The binder covers a patch on a DUF3194 domain-containing protein where a helix meets a strand. The target offers aliphatic and aromatic side chains there, along with several acidic residues and an arginine. The starting design, an 89-residue minibinder, lies against this surface with its second and third helices and the loop between them.

Target sequence: MAELHQATVEWSGDRTLATVFLAAASRPNCSAQITESGEQAHLTVVVEHESLQELRDIVDRLLVAFADIEGE

Starting binder sequence: NNNSSSKLKKELKIAKKMLKKVKKGLKILKKIKKELKKKKLSSYERKFLLKYARDLMWIEIVGTMKGSFKLQKIARDIFYKIADDIINN

Structure prediction before any mutation:
């Protein structure tokens, strides 16, 4: 009945940092995975929600958290 | 370290690509606003549809970005600041 909205957030870089992002993405409505190649990794986070506004808010919170981690 | 200059050049290229995508999304939002002016809609209905389009557009745009999360957040902030100005004026 209700349609699911979906958003994807991606990042590539250092494997250790990708693992920290993966941990930060461990939350409701988020499915995260890492593909590793040596010391590099690609992070993909898929966010799903029936409400577009809730989906946007979740993505916004992820970007803030990820940006803060990246800046440390 | 000499590699610092190369990393800065790559970061700049990624930032330019992100900004290009933001500009494209804002152009589309302006076009949608123009089309909605042709409809007999209340101010509330127009703003609701524009806010919905803004959010859909951002969700599509962010999914195409693969660079730094700091740059993605800056791109998001720029997109929403200008989009909100388009919607409210």
């Amino acid at each position: 009945m209700a349609e699911l909205h979906q958003a994807t957030v991606e990042w590539s870089g250092d494997r250790t940092l990708a693992t920290v992002f993966l941990a930060a993405a461990s939350r409701p409505n988020c499915s995260a995975q890492i593909t590793e190649s040596g010391e590099q990794a690609h992070l993909t986070v898929v966010v799903e929600h029936e409400s577009l506004q809730e989906l946007r808010d979740i993505v916004d919170r992820l970007l803030v958290a990820f940006a803060d981690i990246e800046g440390e | 370290n000499n590699n610092s200059s190369s990393k800065l050049k790559k970061e700049l290229k990624i930032a330019k690509k992100m900004l290009k995508k933001v500009k494209k999304g804002l152009k589309i939002l302006k076009k949608i606003k123009k089309e909605l002016k042709k409809k007999k809609l209340s101010s509330y209905e127009r703003k609701f549809l524009l806010k919905y389009a803004r959010d859909l557009m951002w969700i599509e745009i962010v999914g195409t970005m693969k660079g730094s999360f700091k740059l993605q957040k800056i791109a998001r902030d720029i997109f929403y600041k200008i989009a909100d100005d388009i919607i409210n004026n």

Every verdict on binding comes from a computed assessment of a predicted structure, and neither is measured. Each mutant is compared with its parent, the best design so far.

Problem: What does methionine do in place of Trp58, in the binder's second helix?

Solution: The mutant ranks worse. Trp58 only grazes the target's Val59, Asp60 and Leu63, but methionine keeps no consistent contact at all, and binder Ser68 loses its hydrogen bond to target Glu70. The large ring may help position its neighbours.

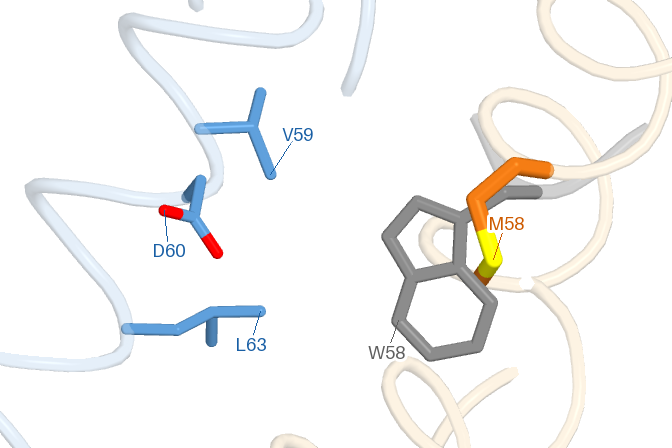
Methionine (orange) in place of Trp58 (gray), with the target's Val59, Asp60 and Leu63 in blue. In every panel, a dashed line is a polar contact in that particular model; the text goes by what most predictions agree on, which may be fewer bonds.

Problem: How does the binder fare with histidine in place of loop residue Met65 and tyrosine in place of Phe69, in the third helix?

Solution: The pair is predicted to impair binding severely, and the mutant cannot be placed reliably on the target. In the parent, Met65 brushes target Glu10, while Phe69 nestles among the target's Val9, Glu10, Trp11, Phe21, Leu43, Leu63 and Phe66. A hydroxyl may be costly in that largely nonpolar pocket, but the two effects cannot be separated.

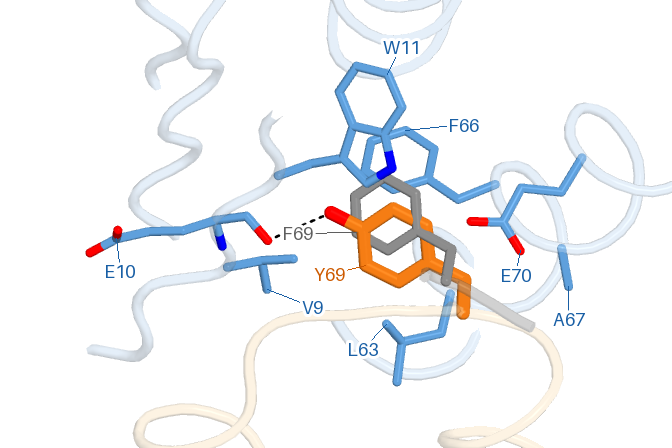
Tyrosine in place of Phe69, with target residues including Val9, Trp11, Leu63 and Phe66.

Problem: What follows from glutamine in place of Arg46, in the binder's second helix?

Solution: The modelled interaction gets stronger, and this mutant becomes the parent. Neither side chain has a lasting contact with the target. A salt bridge appears between binder Lys66 and target Glu10, but nothing at position 46 itself explains the gain.

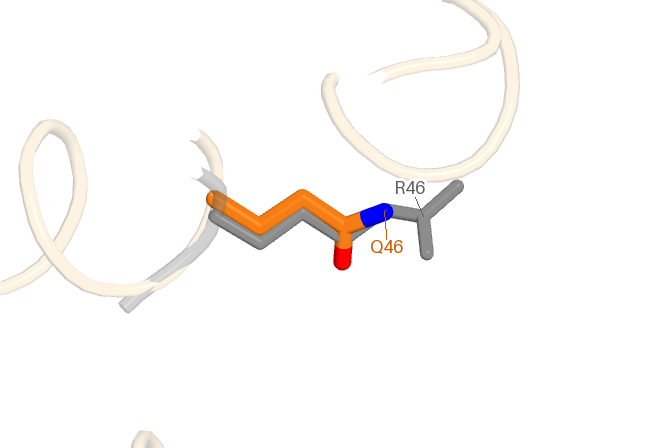
Glutamine in place of Arg46, with no target residue near enough to draw.

Problem: What if the binder's loop carries histidine in place of Met65 and asparagine in place of Ser68?

Solution: This mutant ranks far worse, and its position on the target is uncertain. The parent's Ser68 hydrogen-bonds to target Glu70, a bond the longer asparagine may not reproduce. Histidine could equally be responsible, since both mutants containing it fare badly.

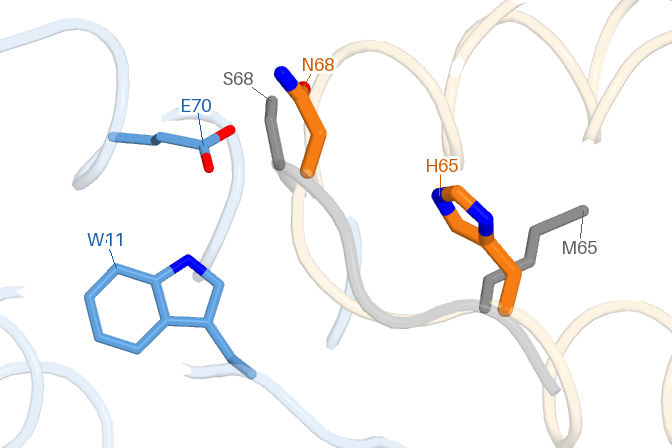
Asparagine in place of Ser68 and histidine in place of Met65, with the target's Trp11 and Glu70.

Problem: What comes of phenylalanine in place of Lys66, in the same loop, together with tyrosine in place of Phe69?

Solution: They are expected to hurt greatly, and no dependable bound arrangement emerges. Phenylalanine cannot form the lysine's salt bridge with target Glu10, and tyrosine again adds a polar group to the ring that fills the pocket. Either or both could be at fault.

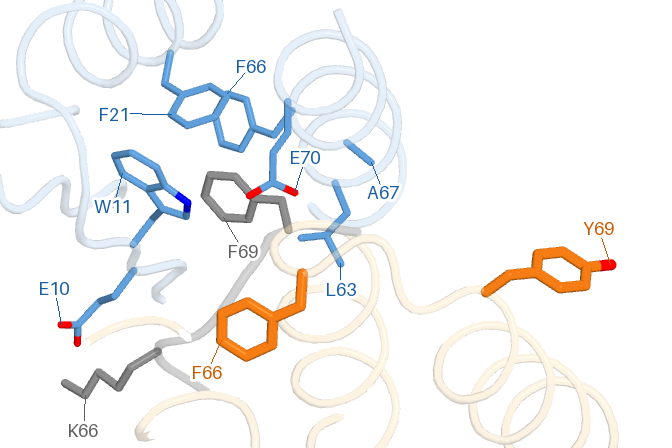
Tyrosine in place of Phe69 and phenylalanine in place of Lys66, laid onto the parent's pose, with target residues including Glu10, Trp11 and Phe66.

Problem: How does leucine in place of binder Phe69 perform?

Solution: It is predicted to weaken binding sharply, leaving the binder's placement unresolved. Leucine is hydrophobic too, so that property alone seems insufficient. The target's Trp11, Phe21 and Phe66 probably favor a broad, flat aromatic partner.

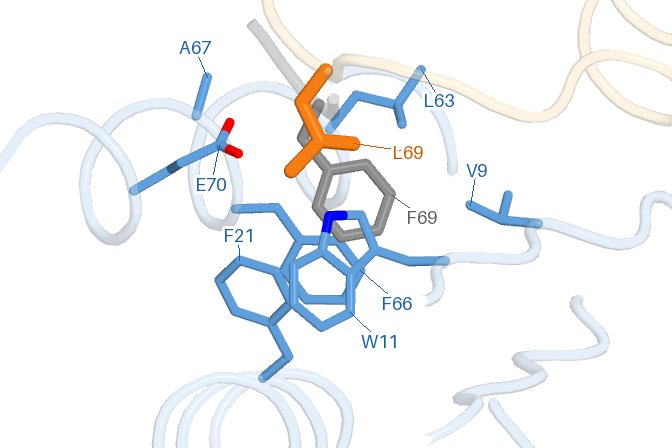
Leucine in place of Phe69, with target residues including Trp11, Phe21 and Phe66.

Problem: What happens with alanine in place of Ile59, in the binder's second helix?

Solution: The modelled interaction gets much weaker, with no trustworthy picture of the complex. Ile59 rests against Ala7 on the target's strand and Leu55 on its helix. Alanine's lone methyl group is probably too short to fill the space between them.

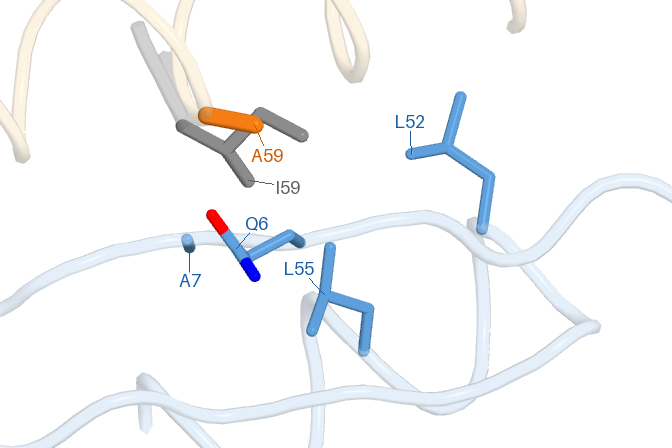
Alanine in place of Ile59, near the target's Gln6, Ala7, Leu52 and Leu55.

Problem: What is the effect of methionine in place of Lys73, in the binder's third helix?

Solution: It ranks worse than the parent. Methionine keeps the lysine's contact with target Val64 and adds Leu63. However, binder Phe69 trades the target's Glu10 and Leu43 for Ala67, and binder Gln72 loses its hydrogen bond to the Glu10 backbone. The local gain may come at the price of a poorer fit nearby.

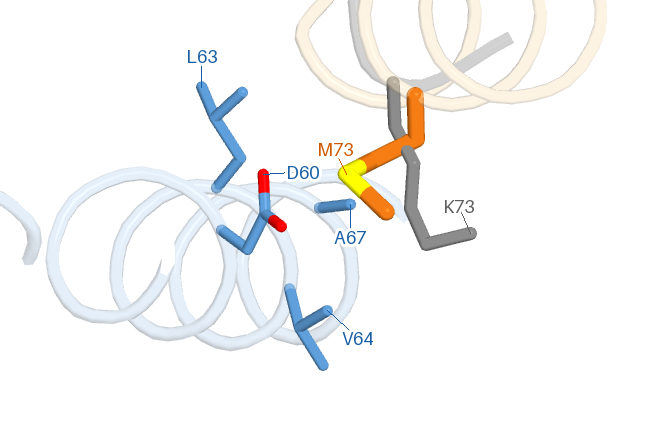
Methionine in place of Lys73, with the target's Asp60, Leu63, Val64 and Ala67.

Problem: What about leucine in place of Phe69 combined with tryptophan in place of Tyr80, further along the same binder helix?

Solution: The combination is predicted to impair binding heavily, and it gives no credible placement. In the parent, Tyr80 lies against target Arg56. Leucine at 69 already causes a large loss alone, so we learn only that tryptophan does not rescue it.

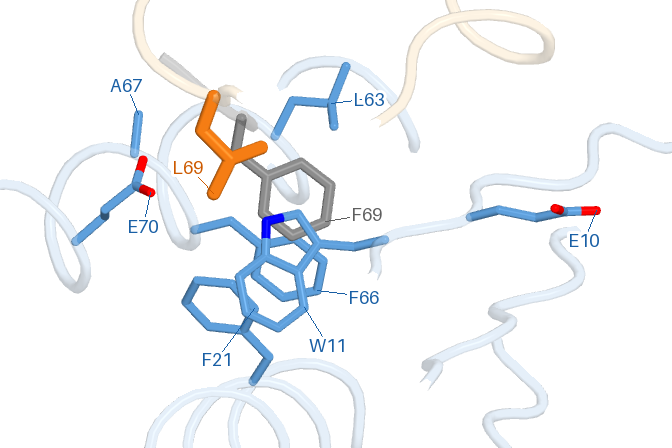
Leucine in place of Phe69, with target residues including Glu10, Trp11, Phe21 and Leu63.

Problem: How does threonine in place of Asp55, in the binder's second helix, compare?

Solution: This substitution is expected to hurt. Threonine still touches the target's Leu52 and Arg56, but lacks the charge for aspartate's salt bridge to that arginine. A new hydrogen bond from binder Tyr80 to Arg56 apparently does not make up the difference.

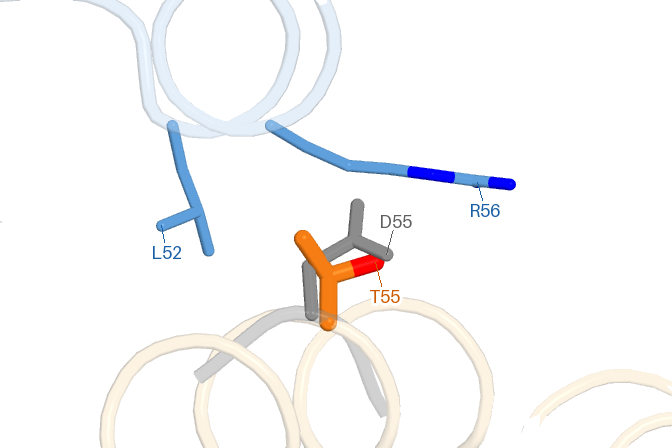
Threonine in place of Asp55, beside the target's Leu52 and Arg56.

Problem: What does isoleucine do in place of binder Phe69?

Solution: The mutant ranks far worse, and how it would sit on the target is unclear. Like leucine, isoleucine is smaller than phenylalanine and has no ring, which supports the inference that the pocket around target Trp11 and Phe66 selects for shape.

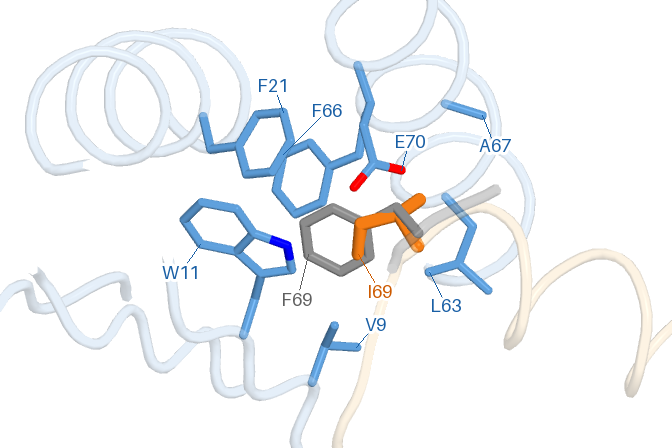
Isoleucine in place of Phe69, with target residues including Val9, Trp11, Phe21 and Phe66.

Problem: What results from tyrosine in place of Met65, in the binder's loop?

Solution: Binding is predicted to weaken. Either side chain merely skims target Glu10, so the cause may be indirect. Binder Tyr52 gains a hydrogen bond to target His5, but Gln72 loses its bond to the target's backbone, and Phe69 again exchanges the target's Glu10 and Leu43 for Ala67.

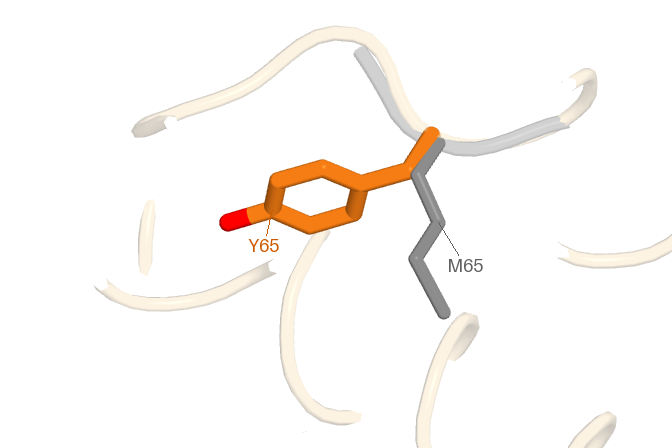
Tyrosine in place of Met65, with no target residue close enough to show.

Problem: What happens with leucine in place of Val62, in the binder's second helix?

Solution: It is predicted to improve binding and joins Gln46 in the new parent. Valine scarcely reaches the target's Thr8, Val59 and Leu63, whereas the longer leucine settles against Val9 and Leu63. That nonpolar fit seems to outweigh the loss of binder Lys66's salt bridge and of packing by Phe69 on target Glu10 and by Lys70 on target Ala67.

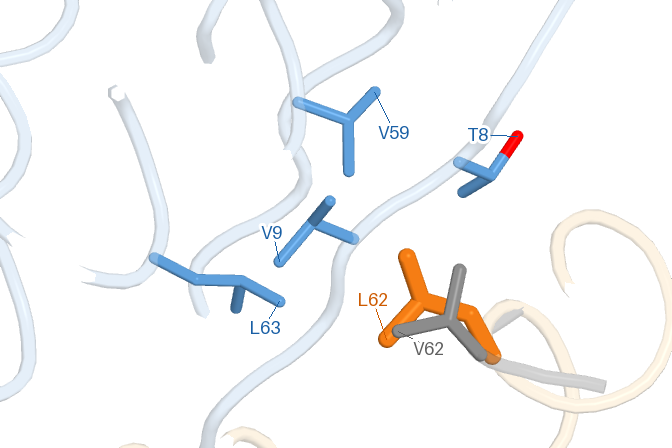
Leucine in place of Val62, with the target's Thr8, Val9, Val59 and Leu63.

Problem: How does the binder respond to leucine in place of Asp55?

Solution: The modelled interaction gets far weaker. Leucine lies against the target's Leu52 and Arg56, and binder Arg76 gains packing on target Asp60, but the salt bridge to Arg56 is gone. As with threonine, packing appears to be a poor substitute for the negative charge.

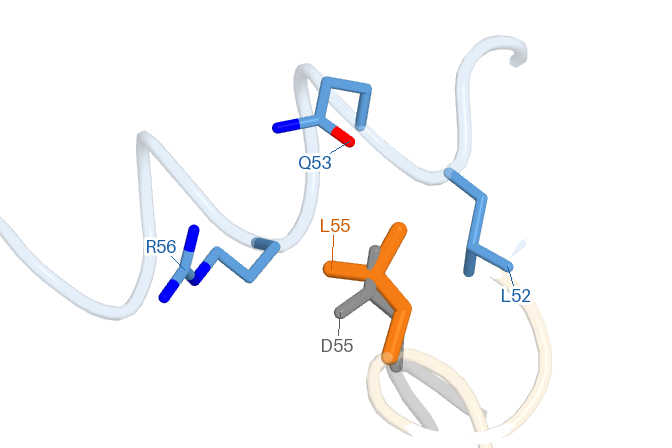
Leucine in place of Asp55, near the target's Leu52, Gln53 and Arg56.

Problem: What does methionine in place of Lys73 do now that the parent carries Leu62?

Solution: The ranking is essentially unchanged, and the parent stays. Methionine again touches target Leu63 as well as Val64, while binder Phe69 and Arg76 gain packing on target Ala67 and Asp60, respectively. This time neither Gln72's hydrogen bond nor Phe69's contact with target Leu43 is lost, which may explain the milder result.

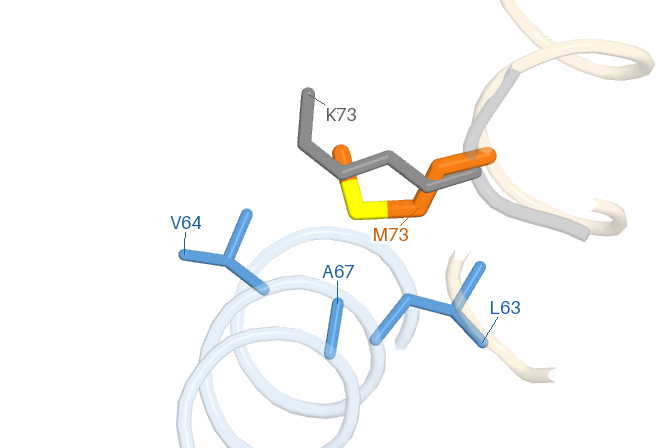
Methionine in place of Lys73, beside the target's Leu63, Val64 and Ala67.

Problem: What follows from glutamate in place of Lys39, in a binder loop, with lysine in place of Leu56, in the second helix?

Solution: Together they are expected to help, and both are kept. Position 39 makes no persistent target contact before or after. Lysine rests on target Leu52 as leucine does, presumably through its hydrocarbon stem, and binder Arg76 gains contact with target Leu63. These contacts do not clearly explain the gain, and neither substitution can be credited alone.

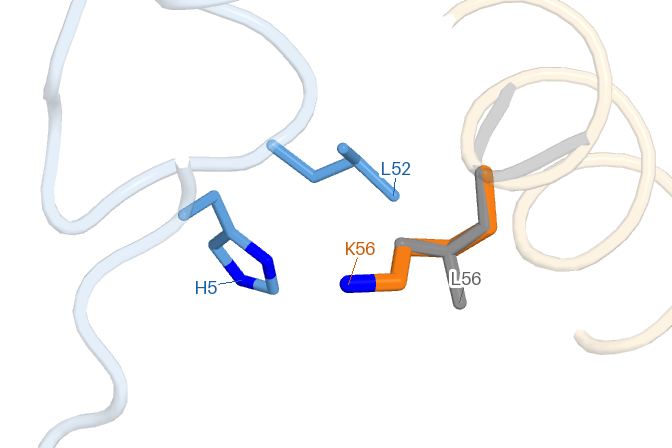
Lysine in place of Leu56, with the target's His5 and Leu52.

The best design overall carries Glu39, Gln46, Lys56 and Leu62. It ranks far better than the starting binder, and its interface is predicted with confidence.

Final binder sequence: NNNSSSKLKKELKIAKKMLKKVKKGLKILKKIKKELKKEKLSSYEQKFLLKYARDKMWIEILGTMKGSFKLQKIARDIFYKIADDIINN

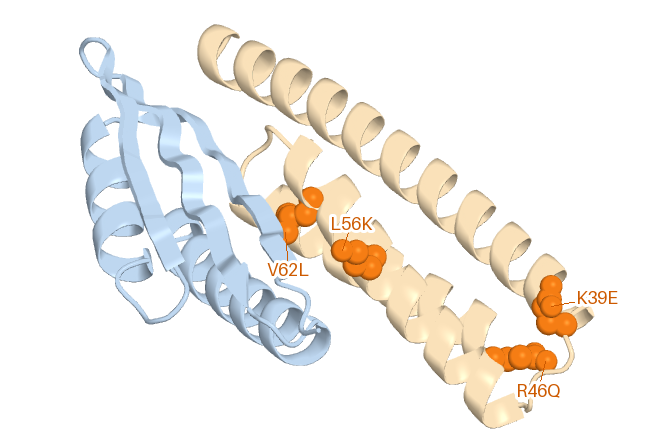
The whole final complex, with the target pale blue, the binder pale orange and the side chains that differ from the start as orange spheres.

The predictions favor a binder that fills this target's nonpolar surface with side chains of suitable size and shape. That means phenylalanine at 69 for the pocket lined by the target's Trp11, Phe21 and Phe66, a bulky isoleucine at 59 against target Ala7 and Leu55, and leucine at 62 to reach target Val9 and Leu63.

They also favor aspartate at binder position 55, paired with target Arg56, and tryptophan over methionine at 58. Less directly, they support keeping the hydrogen bond from binder Gln72 to the target's strand. Gln46 and the pair Glu39 and Lys56 are favored for reasons that remain unclear.

The choices to avoid, by these predictions, are leucine or isoleucine at 69, a tiny side chain at 59, an uncharged one at 55 and tyrosine at 65. Tyrosine at 69 and histidine at 65 are suspect, though seen only alongside other substitutions. Extra nonpolar contact, as from methionine at 73, is not in itself expected to help, especially if it disturbs the neighbouring contacts.